Reading a globin interface through minibinder replacements

A tryptophan sits in one helix of the target, a globin from Pseudomonadota. Its side chain offers a partner both a broad aromatic face and a ring NH that can donate a hydrogen bond. The partner here is a helical minibinder of 66 residues.

The target sequence is: MQNPHFEMLGGEEPIKNLVERFYFYMTTLPEAAGIRSMHEADLTHTKQVLVKFLVEWLGGPKVYSSERGHPRLRQKHLPFSIGEAERDAWMLCMKRAMDDVVPNDKLKQQMEQAFFKTADFIRNDR

The starting binder sequence is: NMIITKQDLKEIKRRMKENKAIIKRLKKKEDITYEEIEQFSEAQFEYGWLKSLYKEYYKIYKAQLQ

Structure prediction before any mutation:
């Protein structure tokens, strides 16, 4: 049994659109200025990586795990302070992107819950 | 014609337990790596949709006992 969400969403193209909208909001919303500054000026590679991760994460082809073998990121720790404000900014960008791209309310709610739990896990401001 | 067995329910629970163990282990860490963020994200999403699947399969299984 395999996670059906990739097929339900309509494949890779909606995921590309989601990532484009997500980074559009990160670049334009004042609330997201902090997390935007944690990224390179040119987001081309960042977007490509996130698309591959989300494709696999939603039950699509294994396009992310097949390419992540080199250890350069596997053992690197986050160099940034990540607190509640950063979690909430990330979620704001993702929620707006999902509103633009994900038509199925049930799928959107499942994605939102999973995204929040991951974003909250990343916090290092205990 | 989908038949849900007790074995199907047991397999879903086994996979949920595996993913929850990963989540619990990673939550104990103070300083996490990018790889651990990926592992947590994958386990968390897998657990969530398996939980939803279990609820649906359990309904079908119970209805079959009638």
């Amino acid at each position: 049994m395999q996670n059906p969400h990739f097929e339900m969403l309509g494949g890779e193209e909606p995921i590309k659109n989601l990532v484009e909208r997500f980074y559009f909001y990160m670049t334009t919303l004042p609330e997201a200025a902090g997390i935007r500054s944690m990224h390179e000026a040119d987001l081309t590679h960042t977007k490509q990586v996130l698309v591959k991760f989300l494709v696999e994460w939603l039950g699509g082809p294994k396009v992310y795990s097949s390419e992540r073998g080199h250890p350069r990121l596997r053992q690197k720790h986050l160099p940034f302070s990540i607190g509640e404000a950063e979690r909430d900014a990330w979620m704001l960008c993702m929620k707006r992107a999902m509103d633009d791209v994900v038509p199925n309310d049930k799928l959107k709610q499942q994605m939102e819950q999973a995204f929040f739990k991951t974003a909250d896990f990343i916090r290092n401001d205990r | 014609n989908m038949i849900i067995t007790k074995q199907d329910l047991k397999e879903i629970k086994r996979r949920m337990k595996e993913n929850k163990a990963i989540i619990k282990r990673l939550k104990k860490k103070e300083d996490i790596t990018y790889e651990e963020i990926e592992q947590f994200s994958e386990a968390q999403f897998e657990y969530g949709w398996l939980k939803s699947l279990y609820k649906e399969y359990y309904k079908i299984y119970k209805a079959q006992l009638q």

All structures and outcomes here are computed, with each verdict resting on a predicted complex and none on an experiment. Each mutant is made from the running best and compared with it, and every replacement is in the binder. The starting design, our first running best, cannot be placed on the target with confidence.

E35→F, in the binder's second helix, reduces predicted binding. An acid gives way to an aromatic ring, but neither version has a reliable position on the target, so contacts cannot explain the difference.

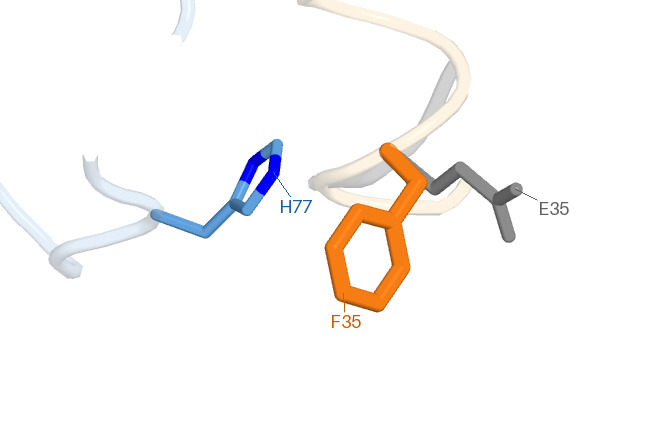
E35→F near target H77, with the old binder laid onto the new pose, the old side chain in gray, the new one in orange and the target in blue. Dashes in these pictures mark polar contacts in a single prediction; only those that persist from model to model count as bonds in the text.

The double replacement E35→R/E38→L has a negative predicted effect. It reverses one charge on the second helix and makes a nearby position hydrophobic. The binder's placement remains uncertain, and the two effects cannot be separated.

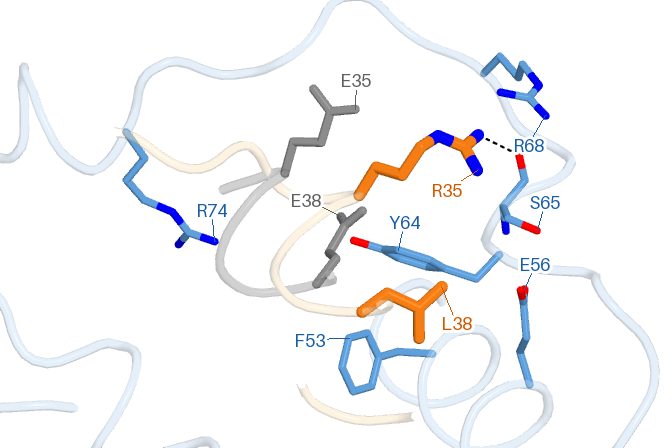
E35→R/E38→L among target F53, E56, Y64, S65, R68 and R74.

With F40→S, predicted binding is reduced. Trading a ring for a small hydroxyl group strips nonpolar surface from the second helix, although there is no trustworthy complex to show what that surface would meet.

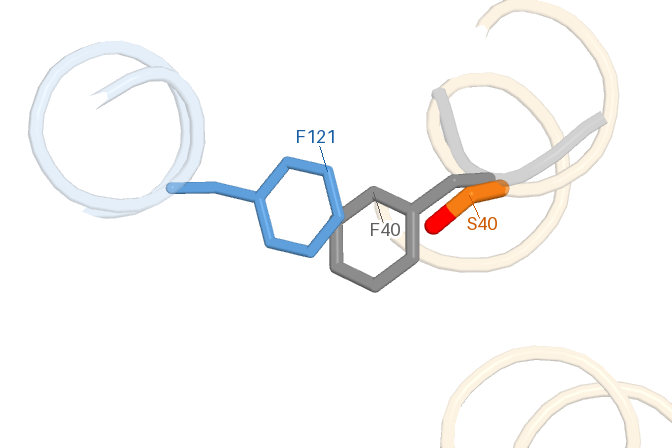
F40→S beside target F121, with the old binder laid onto the new pose.

D31→P, in the loop between the binder's helices, also reduces predicted binding. Proline removes a charge and restricts the backbone, but with the docking still unresolved, either could be responsible. The starting design remains the running best.

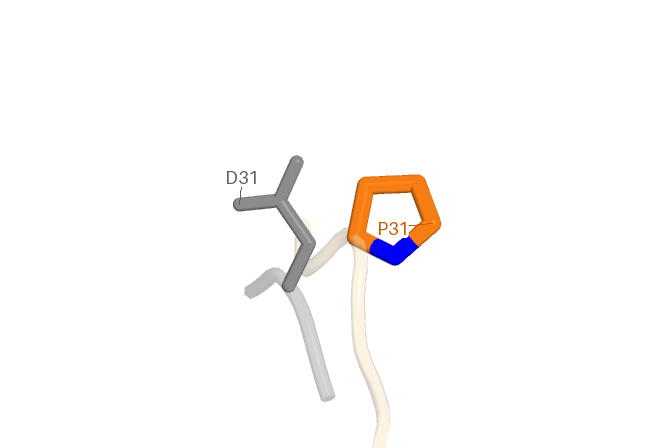
D31→P, with the old binder laid onto the new pose and no target residue near enough to draw.

E38→F greatly improves predicted binding and becomes the running best. The binder now takes a defined position, with F38 on its second helix resting against target F53, E56, W57 and Y64. This patch is largely aromatic and carries an acid of its own, so a phenyl ring plausibly fits where glutamate would be costly to bury and repelled as well. Leucine brings no such gain in the earlier double mutant, which may reflect either its shape or the accompanying R35.

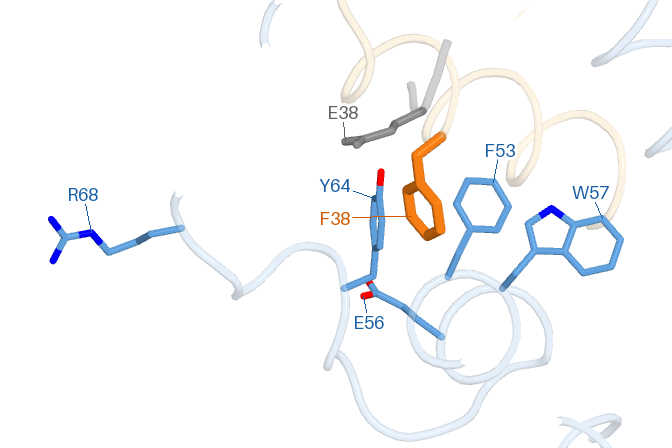
E38→F among target F53, E56, W57, Y64 and R68.

The predicted effect of Y34→D/E46→S is strongly negative. In the running best, binder Y34 lies against target P71, L73 and L78, while binder E46 touches and hydrogen bonds to target N3. The mutant no longer docks convincingly. Putting an acid beside proline and leucines seems unfavorable, but shortening the partner of N3 could also contribute.

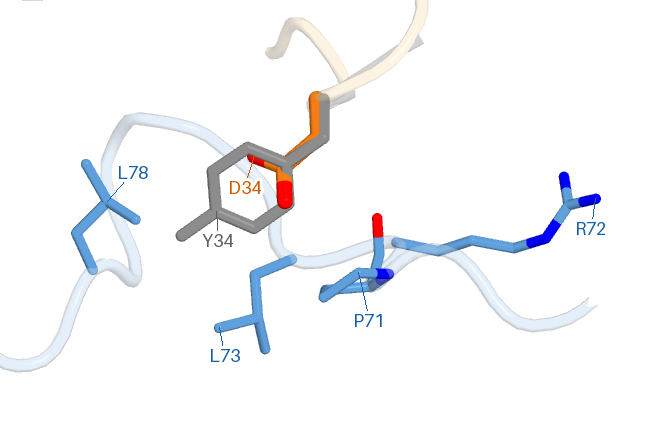
Y34→D near target P71, R72, L73 and L78, with the mutant laid onto the earlier pose.

F40→M sharply reduces predicted binding. Binder F40 sits against T118 and F121 on a target helix, and with methionine there the whole placement becomes uncertain. Both side chains are hydrophobic, which suggests that this spot favors the shape of a rigid, flat ring over a flexible chain.

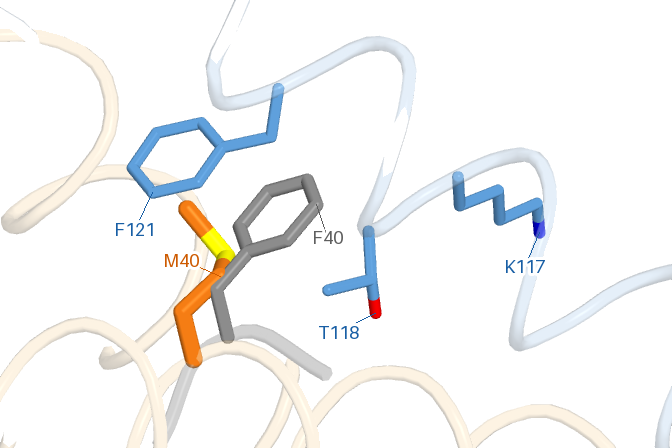
F40→M beside target K117, T118 and F121.

For Y34→V/F45→I, predicted binding is greatly reduced. Binder Y34 covers the patch around target P71 and L73, while F45, midway along the second helix, fills a pocket lined by target H5, W57, L58, L107, Q110, M111 and A114. No dependable arrangement survives the change. Valine and isoleucine are smaller than the rings they replace and branch close to the backbone, so poorer packing is a reasonable guess at either site.

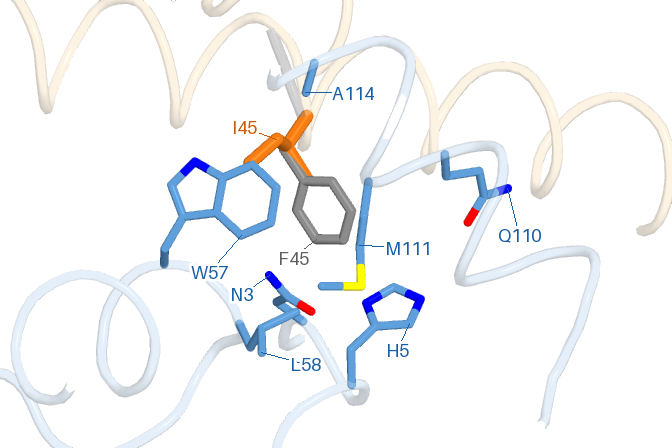
F45→I near target H5, W57, L58, Q110, M111 and A114, with the mutant laid onto the earlier pose.

F45→E has a large negative predicted effect. The ring's contacts around target W57, L58 and M111 give way to an unresolved complex. A carboxylate entering this mostly nonpolar pocket would have to shed its water with little compensation, which probably explains the loss.

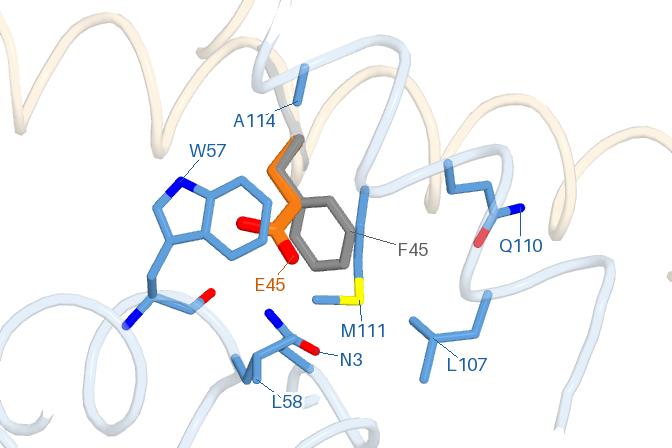
F45→E near target W57, L58, L107, M111 and A114, with the mutant laid onto the earlier pose.

Farther along the binder's second helix, E56→K strongly reduces predicted binding. Binder E56, distinct from the target residue of the same name, forms a salt bridge with target K106. The new lysine finds no lasting partner, and the hydrogen bond from binder S52 to K106 disappears too. Turning attraction into repulsion appears to loosen this end of the interface.

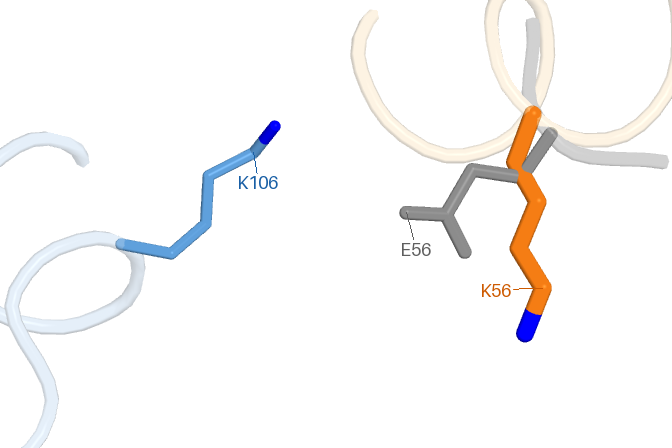
Binder E56→K opposite target K106.

Predicted binding is improved by E35→D/E46→D, and both replacements join F38 in the running best. Each keeps its charge while losing a methylene group. Position 35 goes from grazing target S65 and H70 to grazing Y64 and H70. Position 46 retains its hydrogen bond to target N3 but stops packing against it. These small shifts do not explain the gain or show which replacement supplies it.

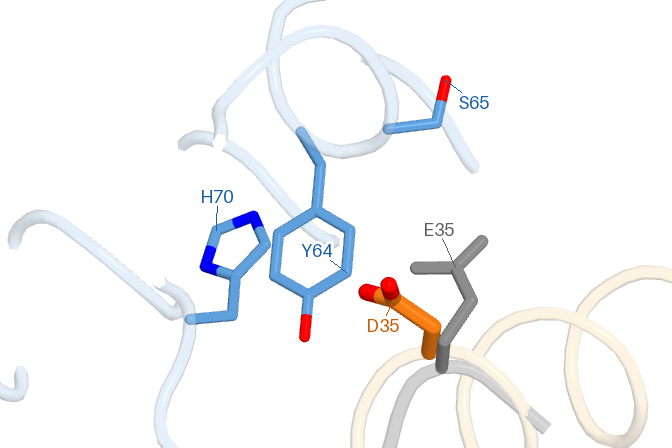
E35→D near target Y64, S65 and H70.

F40→A greatly reduces predicted binding. Alanine still reaches target F121 but loses T118. Elsewhere, binder Q44 parts from target A114, and binder F45 from target L107. The ring at position 40 may therefore help seat a longer stretch of the helix.

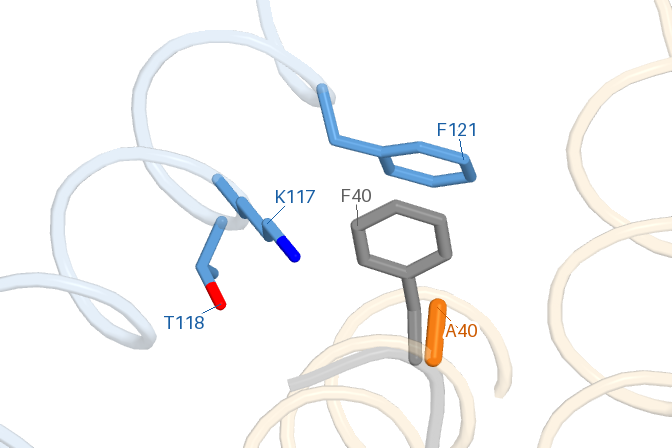
F40→A beside target K117, T118 and F121.

With Y34→P/F38→I, the predicted effect is strongly negative. Before the change, binder Y34 leans on target P71 and L73, and binder F38 occupies the aromatic patch around target W57. Afterward the binder cannot be placed reliably. Losing either ring could be costly, and proline also constrains the backbone, so the cause cannot be assigned to one replacement.

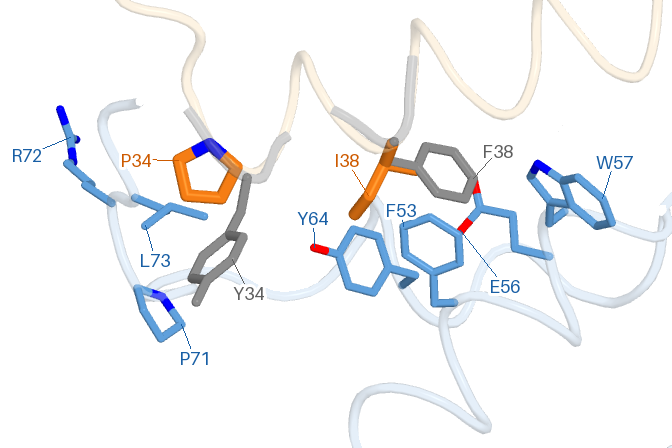
Y34→P/F38→I near target F53, W57, Y64, P71 and L73, with the mutant laid onto the earlier pose.

E42→K has a positive predicted effect and is carried into the running best. On the second helix, binder E42 holds a negative charge close to target E56, whereas K42 only brushes target E56 and W57. No salt bridge appears, so relief of repulsion is the likeliest explanation. Compare the same swap at binder position 56, where the facing residue is a lysine: the value of a charge reversal seems to depend on the charge across from it.

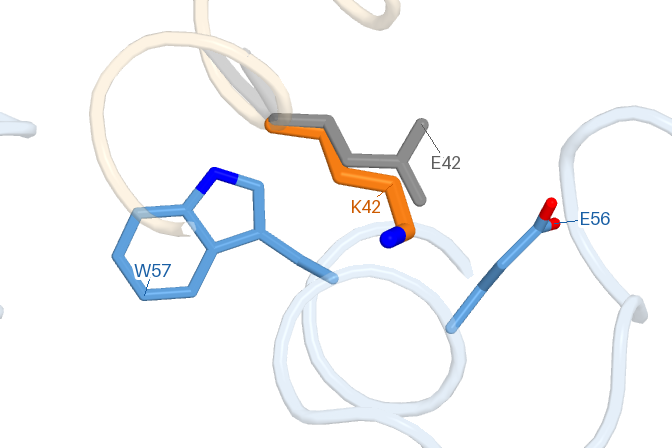
E42→K near target E56 and W57.

S41→D/Q44→A reduces predicted binding by a wide margin. Binder S41 hydrogen bonds to target W57 and T118 and nestles against the latter, while binder Q44, a turn away, lies along target A114 and K117. The mutant has no well-defined complex. Aspartate is larger, charged and unable to donate a hydrogen bond as serine's hydroxyl does, making it a plausible culprit, but trimming Q44 may matter too.

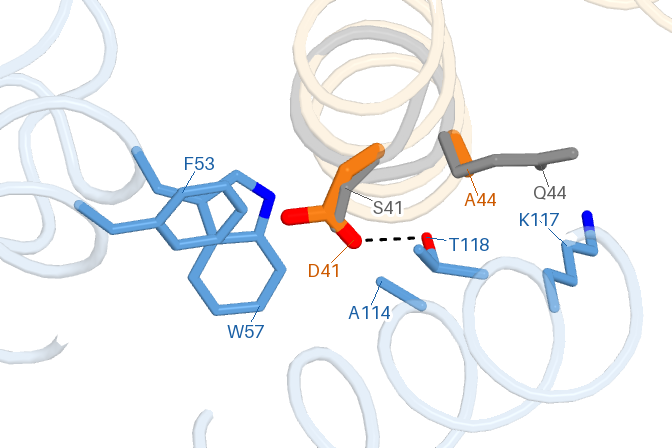
S41→D/Q44→A among target F53, W57, A114, K117 and T118.

L26→M/D35→L leaves predicted binding essentially unchanged, and the running best stays as it is. Position 26, in the first helix, skims target F121 with either side chain. Where D35 makes only glancing contact, L35 packs against target S65 and L73 and forms a backbone hydrogen bond with L73. Binder I12 also reaches target M1. Added contacts evidently need not produce a better prediction.

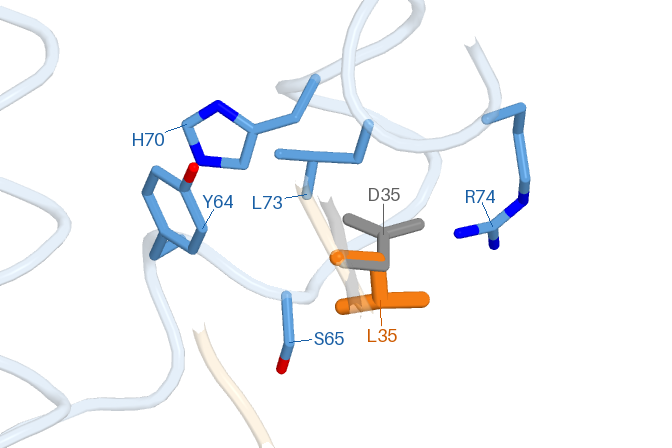
D35→L near target Y64, S65, H70, L73 and R74.

The predicted effect of F40→L is negative. Leucine keeps contact with target F121 but misses T118, and binder Q44 loses target A114, although binder I12 gains target M1. The setback is milder than with alanine or methionine, perhaps because leucine's compact bulk imitates the ring more closely.

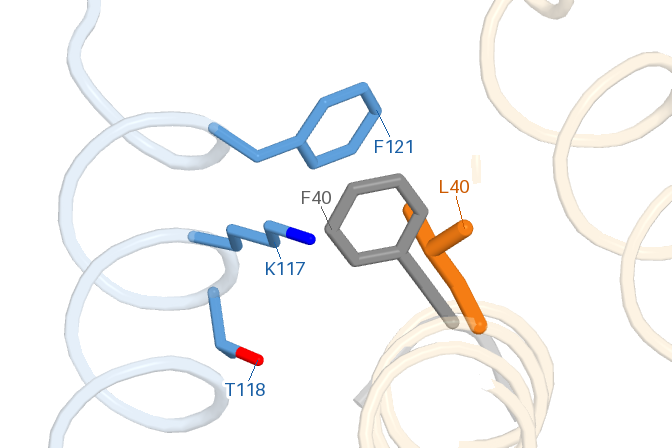
F40→L beside target K117, T118 and F121.

After R15→Q, in the first helix, predicted binding is about the same. Glutamine preserves arginine's hydrogen bond to the backbone of target M1, and both Q15 and binder L50 now rest against that residue. A neutral hydrogen bond donor seems to suffice here, but the replacement is not kept.

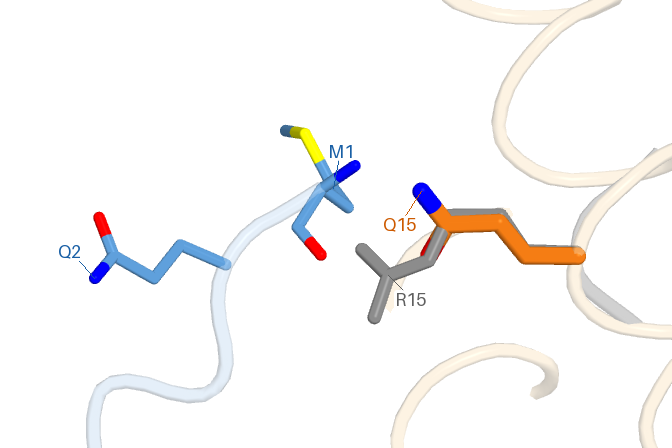
R15→Q near target M1 and Q2.

F45→L has a roughly neutral predicted effect, so F45 stays. Leucine still meets target H5, W57, L58, Q110 and A114, while giving up L107 and M111. This pocket apparently accepts hydrophobic bulk without an aromatic ring. The large loss with Y34→V/F45→I may thus come from position 34, from isoleucine's different branching, or from both.

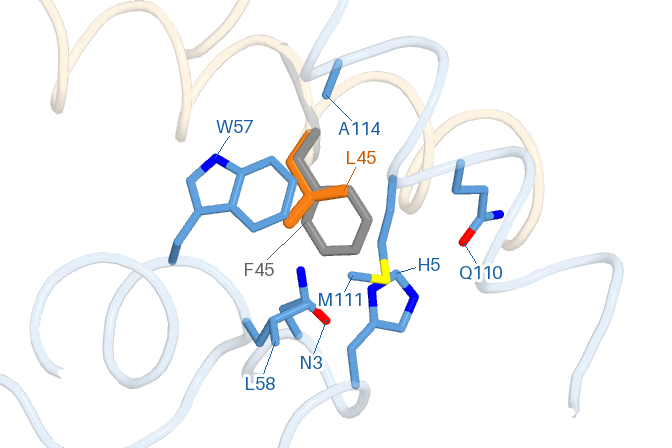
F45→L among target N3, H5, W57, L58, Q110, M111 and A114.

The best design overall carries E35→D/E38→F/E42→K/E46→D. Its predicted binding is greatly improved over the start, and its interface is modelled with confidence.

Its sequence is: NMIITKQDLKEIKRRMKENKAIIKRLKKKEDITYDEIFQFSKAQFDYGWLKSLYKEYYKIYKAQLQ

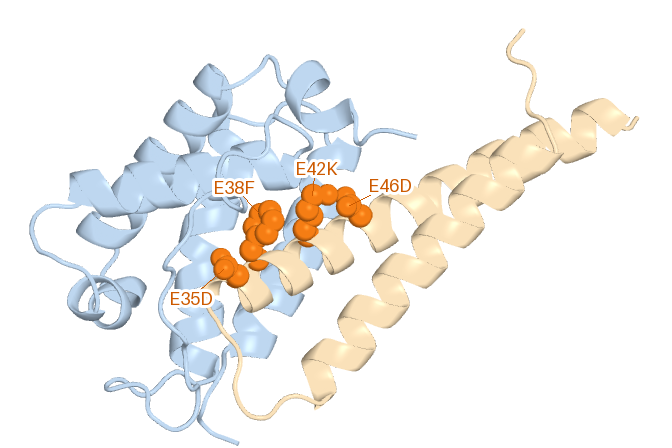
The whole final complex, with the target in pale blue, the binder in pale orange and the side chains that differ from the start as orange spheres.

Against this target, the predictions favor a helix that sets large hydrophobic side chains around W57 and the neighboring surfaces. Binder position 38 does best with phenylalanine against target F53, W57 and Y64. Position 40 also prefers phenylalanine, against target T118 and F121, and every alternative tried there fares worse. Position 45 accepts phenylalanine or leucine in its pocket, but an acid there should be avoided. Binder Y34 against the target's P71 and L73 loop, the small hydroxyl of S41 between target W57 and T118, and Q44 alongside it all look worth keeping, though the evidence for them comes only from paired replacements.

Around that core, the predictions favor charges suited to their neighbors: lysine over glutamate at binder position 42, near target E56, and glutamate over lysine at binder position 56, toward target K106. Aspartates at binder positions 35 and 46 are favored as a pair, with D46 hydrogen bonding to target N3. The main things to avoid are shrinking the rings at 38 and 40, burying charge in the nonpolar pockets, and placing like charges face to face.